Scientist: The target is a phage protein from Bacillota, possibly one domain of it: MTTQKPTISGQTQSGFKYVLKKKDLNNFELFEALSELQDNPLLLPKVVLLLLGCEQKKMLYDHVREKDGTVPIEKIEKEITDIFKQVKEIKN

The starting nanobody, numbered sequentially along its chain, is: EVQLQASGGGLVQAGGSLRLSCAASRSINIFQPFGWYRQAPGKQRELVASIIGRDDTDYPDSVKGRFAISRDNAENTVYLQMNSLKPEDTAVYYCNTEISGVHEFWGQGTQVTVSS

Structure prediction before any mutation:
């Protein structure tokens, strides 16, 4: 019996290091949240949570947090975009 | 389920241009990668353009500088602008997308024929 690697790890262009569980990528709730995201942008935090889990979500917020304490939405979007780009490249 | 409809193919003389459209049946978001592929008879399907995010695009050398992919999320449509077409570009063109990195969706193909 062979075991497959259950995780995908990488680093975004800004230097955020992440680990994804393959089961989370196959999660229908992630699929549903992504399918609705354009019409309901308030789902972005849920997408982040379903993709990364609670601990890495907090780490991502701190990674992009500016000196005044804000977490810019556009930086979160860029980090998530980088992650999905890398997941597609690994499959290919 | 996302259904993709590719259109805009046809017959064009070498040096001409065509714009292909890939309409999605549901809203598309910036985390969905989109790709255009082509397949000529007897050849393997090949990627000719990809986009993720707002404008993160990539092209193989065979079409770089001649093809441009773009997206319009308000129209739920991704485009492929093909310029300076060559007979070697003759193929059936397909679009695809993915959701969550594992769920692929493919459109029906549209024929592009470039005459010399």
């Amino acid at each position: 019996m062979t075991t497959q690697k259950p995780t995908i790890s990488g680093q975004t262009q800004s230097g955020f290091k992440y680990v994804l569980k393959k089961k989370d990528l196959n999660n229908f709730e992630l699929f549903e949240a992504l399918s609705e995201l354009q019409d309901n942008p308030l789902l972005l935090p849920k997408v982040v949570l379903l993709l990364l889990g609670c601990e890495q979500k907090k780490m991502l917020y701190d990674h992009v947090r500016e000196k005044d304490g804000t977490v810019p939405i556009e930086k979160i979007e860029k980090e998530i975009t980088d992650i999905f780009k890398q997941v597609k490249e690994i499959k290919n | 389920e996302v259904q993709l409809q590719a259109s805009g193919g046809g017959l064009v003389q070498a040096g001409g241009s065509l714009r292909l459209s890939c309409a999605a049946s549901r809203s598309i978001n910036i985390f969905q990668p989109f790709g255009w592929y082509r397949q000529a008879p007897g050849k393997q399907r090949e990627l000719v353009a990809s986009i993720i995010g707002r404008d993160d695009t990539d092209y193989p050398d065979s079409v770089k500088g001649r093809f441009a992919i773009s997206r319009d999320n308000a129209e739920n449509t991704v485009y492929l602008q093909m310029n300076s077409l060559k007979p070697e570009d003759t193929a059936v063109y397909y679009c695809n997308t993915e959701i969550s990195g594992v769920h692929e969706f493919w459109g029906q193909g549209t024929q592009v024929t470039v005459s010399s």

All structures and effects here are model predictions, untested by experiment.

What does Ser100Thr in the binder's CDR3 do?

Colleague: It is predicted to stabilize the complex, and this variant becomes the parent sequence. Like serine, threonine hydrogen-bonds to the backbone of target Leu25 and touches Leu30, but it also nestles against Leu25 and Phe84. Its extra methyl probably fills hydrophobic space there.

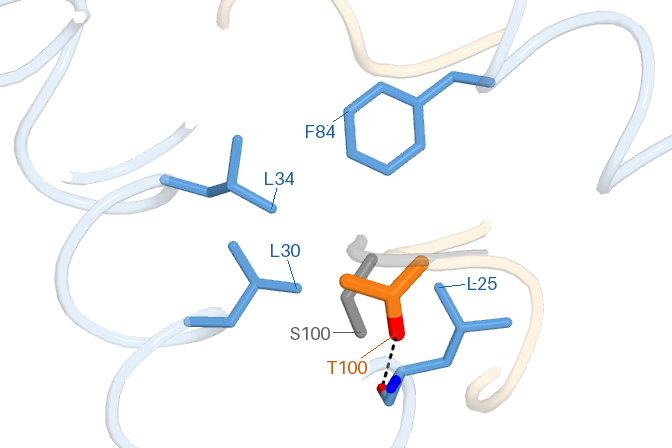
Ser100Thr near target Leu25, Leu30, Leu34 and Phe84, with the old side chain gray, the new one orange and target residues blue. Dashes in these pictures mark polar contacts in a single prediction; the text goes by what most predictions agree on, which may be fewer bonds.

Scientist: What about Arg26Ala, Ile28Leu and Phe31Tyr in CDR1, with Thr100Pro?

Colleague: The variant scores far below the parent sequence and has no reliable placement. Binder Phe31 normally sits among target Leu34, Leu37, Leu44, Glu77, Ile80, Thr81 and Phe84, a largely hydrophobic pocket that may resist a hydroxyl. Proline also lacks Thr100's hydrogen-bond donors. No single replacement can be blamed.

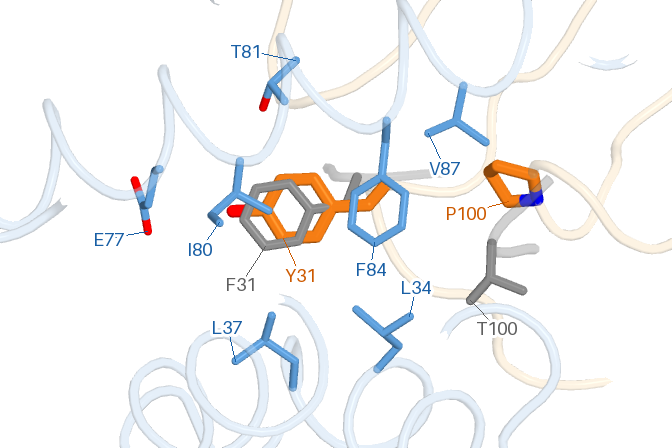
Phe31Tyr and Thr100Pro, with target residues including Leu34, Leu37, Ile80 and Phe84.

Scientist: And Arg54Tyr in CDR2 with His103Tyr in CDR3?

Colleague: The modelled interaction gets stronger, so both are kept. Position 54 trades a salt bridge with target Glu77 for a hydrogen bond. Where His103 only grazed target Asn26, tyrosine rests against target Phe31. That aromatic pairing may help, though the replacements' contributions cannot be separated.

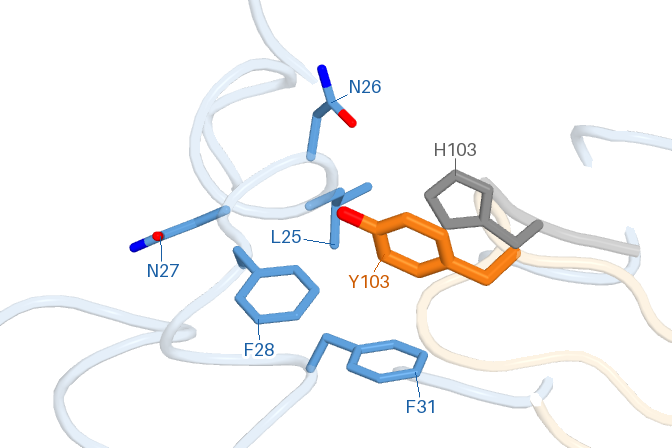
His103Tyr beside target Leu25, Asn26, Asn27, Phe28 and Phe31.

Scientist: How do Ser27Lys, Ile28Leu, Ile52Leu and Glu104Leu fare together?

Colleague: They are strongly disfavored by the calculation, which finds no dependable binding mode. In the parent sequence, Ser27 hydrogen-bonds to target Asp39, and Ile52 lies against target Thr81, Phe84 and Lys85. Leucine's different branching might fit poorly there, but the cause is unresolved.

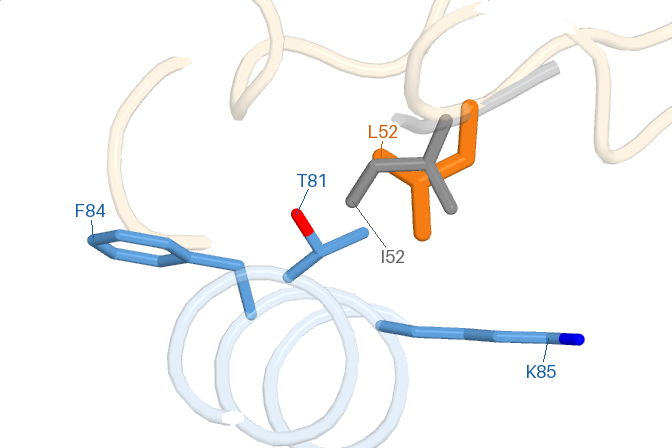
Ile52Leu with target Thr81, Phe84 and Lys85.

Scientist: What happens with Gly53Ser and Val102Tyr?

Colleague: The pair is predicted to impair binding and is set aside. Position 53 skims target Thr81 either way, while Tyr102 adds target Lys91 to valine's contacts with Leu25 and Asn26. However, binder Phe31 loses target Leu34, Tyr54 loses its bond to Glu77, and Asp56 packs less against Lys85. Those losses may outweigh the local gain.

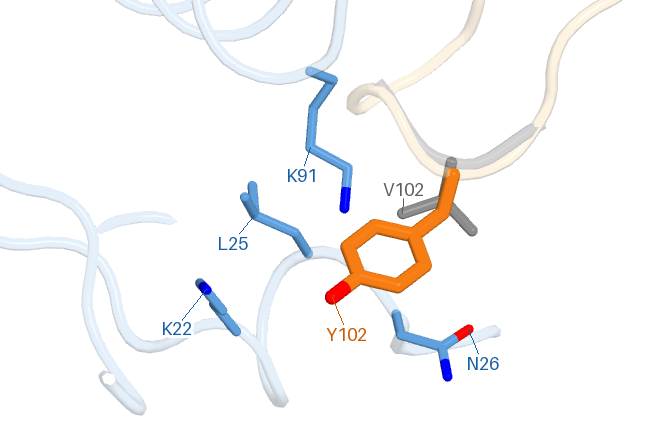
Val102Tyr near target Lys22, Leu25, Asn26 and Lys91.

Scientist: Suppose we combine Ile30Val, Thr100Tyr, Gly101Ile and Tyr103Glu?

Colleague: That is predicted to destabilize the complex greatly, leaving the arrangement uncertain. Larger side chains at 100 and 101 could crowd the surface around target Leu25 and Val87, and glutamate removes the ring that met target Phe31. Ile30, which touched target Glu77, also shrinks. Any of these could contribute.

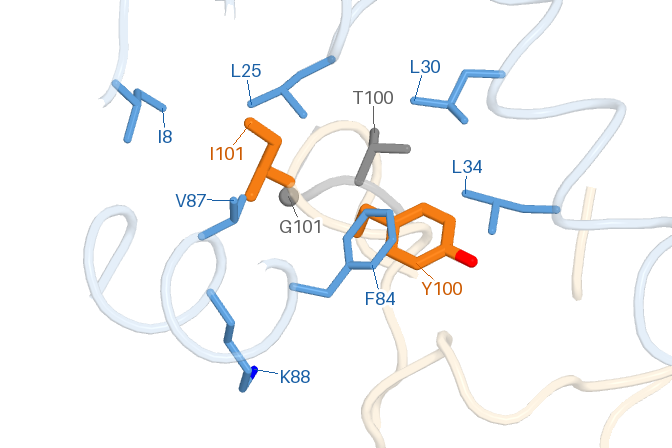
Thr100Tyr and Gly101Ile overlaid on the parent pose, near target Leu25, Leu30, Phe84 and Val87.

Scientist: What of Ser27Arg, Ile30Leu, Tyr54Arg and Val102Thr?

Colleague: This variant scores below the parent sequence. Arg27 keeps contact with target Gln38 but loses serine's hydrogen bond to Asp39. Arg54 finds no steady partner, Leu30 only brushes target Glu77, and Thr102 loosens from target Leu25 and Asn26. Binder Asp58 also approaches target Glu89, a potentially repulsive pairing.

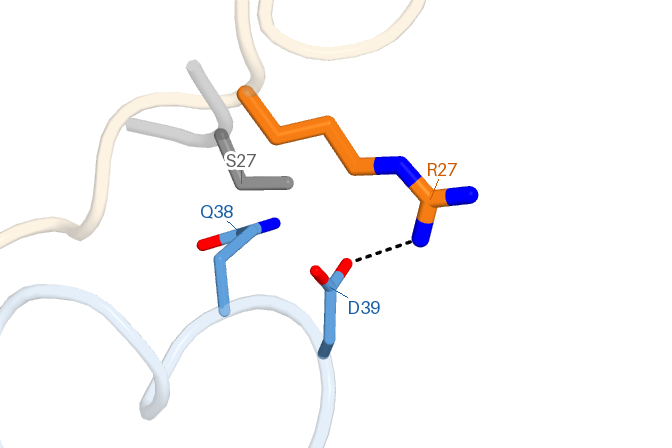
Ser27Arg with target Gln38 and Asp39.

Scientist: And Pro33Phe and Ile99Ser alongside Gly53Ser and Val102Tyr?

Colleague: The calculation favors this set, which becomes the parent sequence. Phe33 extends proline's contact with target Lys88 to Lys85, plausibly lying along their hydrocarbon stems. Ser99 retains target Phe31 but gives up Leu34. Ser53 still skims target Thr81, Tyr102 again reaches Lys91, and Tyr103 gains a hydrogen bond to the target's Phe28 backbone. Since Gly53Ser and Val102Tyr were disfavored as a pair, the difference comes from Pro33Phe, Ile99Ser or their interplay with the rest.

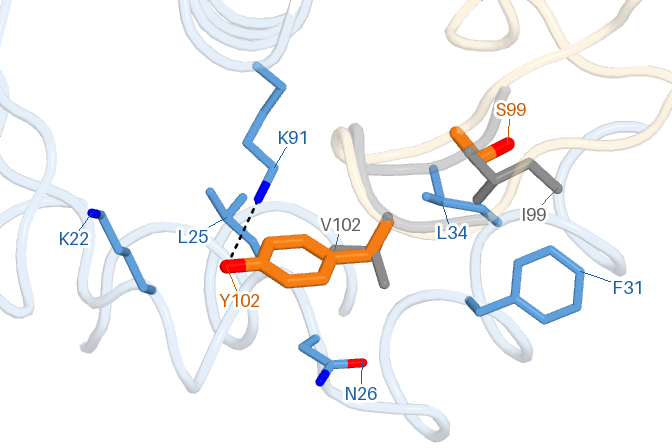
Val102Tyr and Ile99Ser, with target residues including Leu25, Asn26, Phe31, Leu34 and Lys91.

Scientist: What does Ser27Arg do when paired with Asn29Ser?

Colleague: The pair is predicted to improve binding and is carried forward. Arg27 now replaces serine's hydrogen bond to target Asp39 with a salt bridge. Ser29 preserves asparagine's bond to the target's Leu34 backbone and adds contact with Gln38, while binder Gln32 gains Leu34 and a hydrogen bond to Ser35. Arginine formed no such bridge earlier, so its value seems to depend on its surroundings.

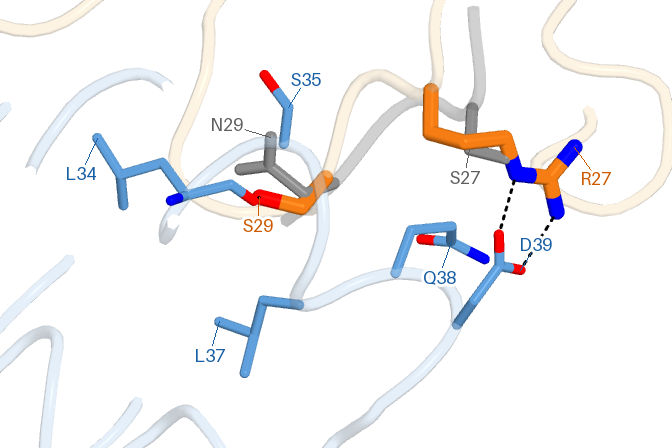
Ser27Arg and Asn29Ser beside target Leu34, Ser35, Leu37, Gln38 and Asp39.

Scientist: How about Thr100Pro with Tyr102Thr?

Colleague: The modelled interaction gets much weaker. Pro100 touches target Phe84, Val87 and Lys88 but loses Leu30 and the hydrogen bond to Leu25. Thr102 retains only target Leu25, giving up Asn26 and Lys91. Binder Gln32 and Ser99 lose contacts too, suggesting the disturbance spreads.

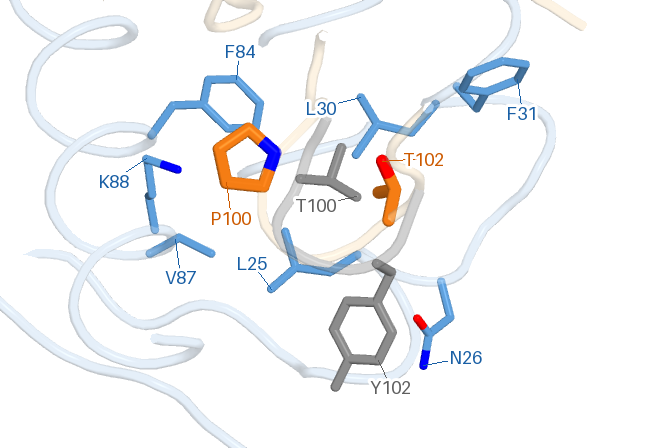
Thr100Pro and Tyr102Thr, with target residues including Leu25, Asn26, Leu30 and Phe84.

Scientist: What if we restore the starting residues with Ser29Asn and Tyr103His?

Colleague: The result scores far below the parent sequence, without a trustworthy docking. By now Tyr103 lies against target Asn26, Asn27, Phe28 and Phe31, hydrogen-bonding to Asn26 and the backbone of Asn27 and Phe28. The shorter histidine may not reach these partners, though Ser29Asn could contribute too. Residues tolerated at the start need not suit the altered loops.

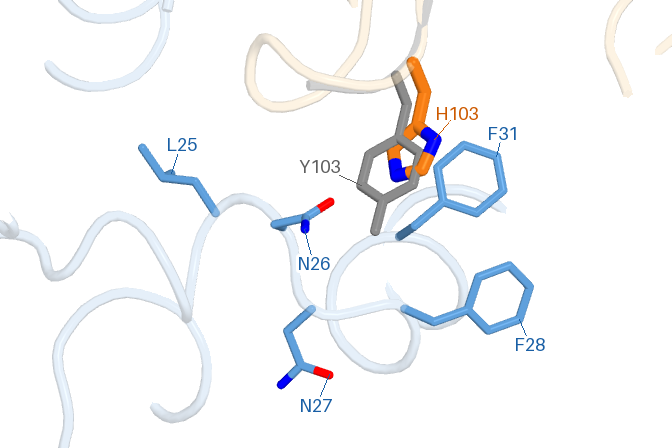
Tyr103His near target Leu25, Asn26, Asn27, Phe28 and Phe31.

Scientist: And Phe33Ile with Tyr102Ile?

Colleague: They are predicted to impair binding severely. Ile33 keeps target Lys88 but loses Lys85, and Ile102 holds only Leu25. Binder Ser29 also loses its bond to target Leu34, and Asp56 nears the like-charged target Asp82. Hydrophobicity alone apparently cannot replace the rings' reach.

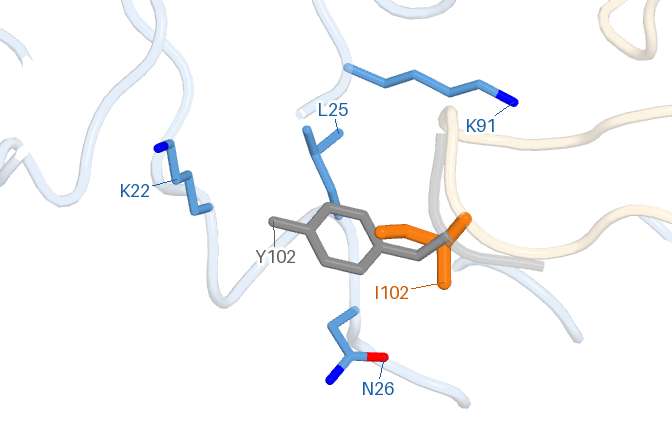
Tyr102Ile with target Lys22, Leu25, Asn26 and Lys91.

Scientist: What do Tyr102Ser and Tyr103Gln give?

Colleague: The calculation heavily disfavors them and cannot settle on a pose. Both remain able to hydrogen-bond, but neither offers a ring to cover the target surface around Leu25, Asn26 and Phe31. That lost packing is a plausible cause.

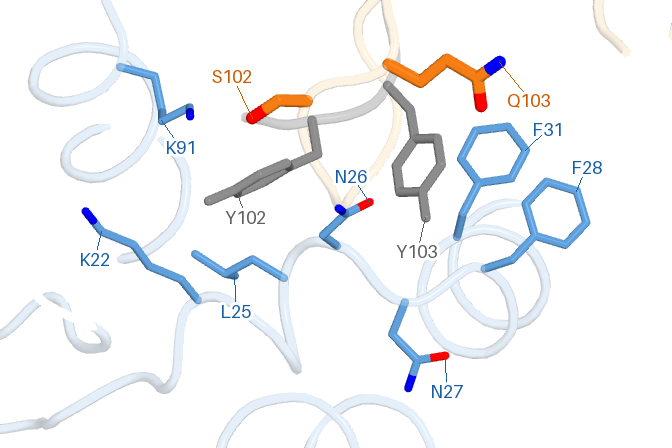
Tyr102Ser and Tyr103Gln superimposed on the parent pose, near target Leu25, Asn26, Phe28, Phe31 and Lys91.

Scientist: What about Arg26Leu, Gln32Trp, Phe33Trp and Tyr102Trp?

Colleague: A large destabilization of the complex is predicted. Leu26 maintains arginine's contact with target Phe31. Trp32 moves to that residue too, abandoning Leu34 and the bond to Ser35. Trp33 loses target Lys85, and Trp102 gains a hydrogen bond to target Asn26 but loses Lys91. Larger rings seem to fit less well, at least in this combination.

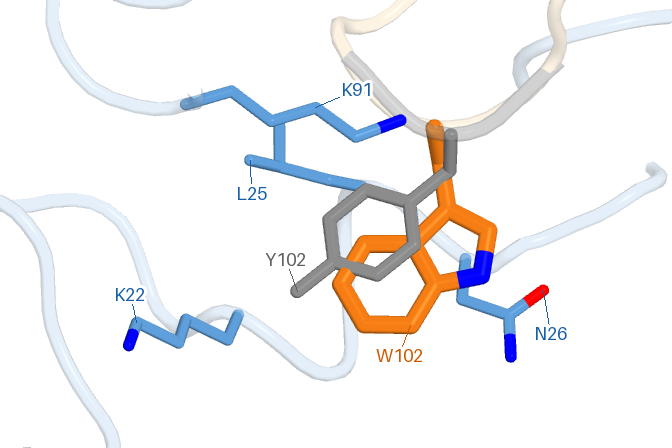
Tyr102Trp beside target Lys22, Leu25, Asn26 and Lys91.

Scientist: What does Phe105Gly do alone?

Colleague: The modelled interaction weakens sharply, and the binder's placement becomes unreliable. Phe105 rests against target Phe31 in the parent sequence. Glycine removes that aromatic contact and may also make the base of CDR3 too flexible.

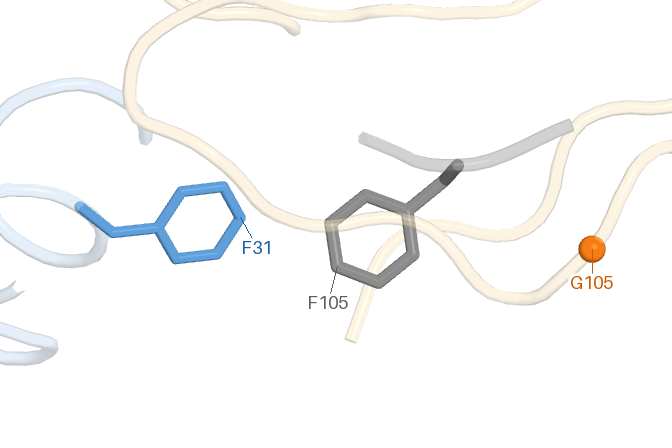
Phe105Gly laid onto the parent pose, beside target Phe31.

Scientist: And Tyr103Ser alone?

Colleague: It scores far below the parent sequence, with no convincing bound structure. Serine keeps a hydroxyl but is probably too short to bond with the target's Asn26 to Phe28 stretch or cover Phe31. This single replacement shows that the prediction depends on tyrosine here.

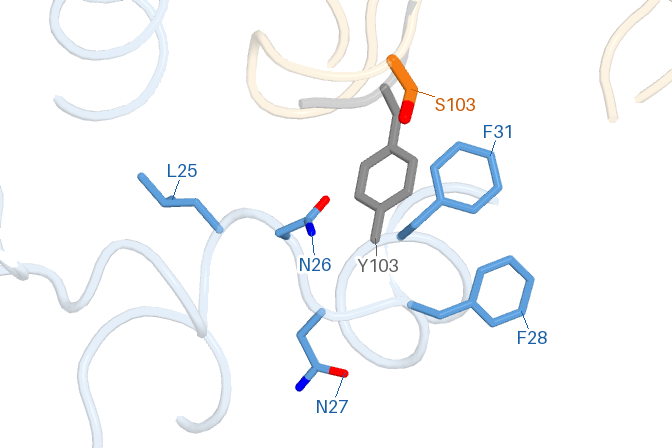
Tyr103Ser with target Leu25, Asn26, Asn27, Phe28 and Phe31.

Scientist: Which design comes out best overall?

Colleague: The one carrying Ser27Arg, Asn29Ser, Pro33Phe, Gly53Ser, Arg54Tyr, Ile99Ser, Ser100Thr, Val102Tyr and His103Tyr. It scores far above the start, with a confidently predicted interface: EVQLQASGGGLVQAGGSLRLSCAASRRISIFQFFGWYRQAPGKQRELVASIISYDDTDYPDSVKGRFAISRDNAENTVYLQMNSLKPEDTAVYYCNTESTGYYEFWGQGTQVTVSS

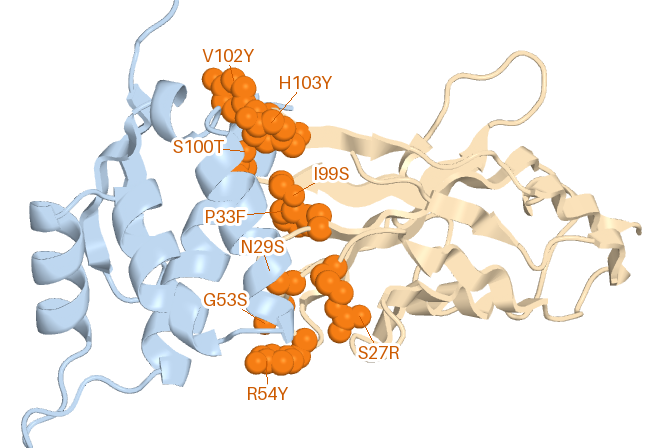
The final complex, with the target pale blue, the binder pale orange and side chains differing from the start as orange spheres.

Scientist: So what does this target want from a binder?

Colleague: The predictions favor aromatic packing supported by well-placed polar bonds. Single replacements give the clearest evidence: Thr100 bonding to the target's Leu25 backbone, Tyr103 along the target's Asn26 to Phe28 stretch, and Phe105 against target Phe31.

From combined variants and modelled contacts, they also favor binder Phe31 in the pocket around target Leu37 and Phe84, Phe33 along Lys85 and Lys88, and Tyr102 spanning Leu25 to Lys91. Around these, binder Arg27, Asp56 and Glu98 pair with the opposite charges of target Asp39, Lys85 and Lys88, while Ser29, Gln32 and Tyr54 supply hydrogen bonds.

The calculations argue against removing the rings at 103 or 105. With less certainty, they discourage proline or bulk at 100, swapping the rings at 33 and 102 for isoleucine or tryptophan, and bringing like charges together.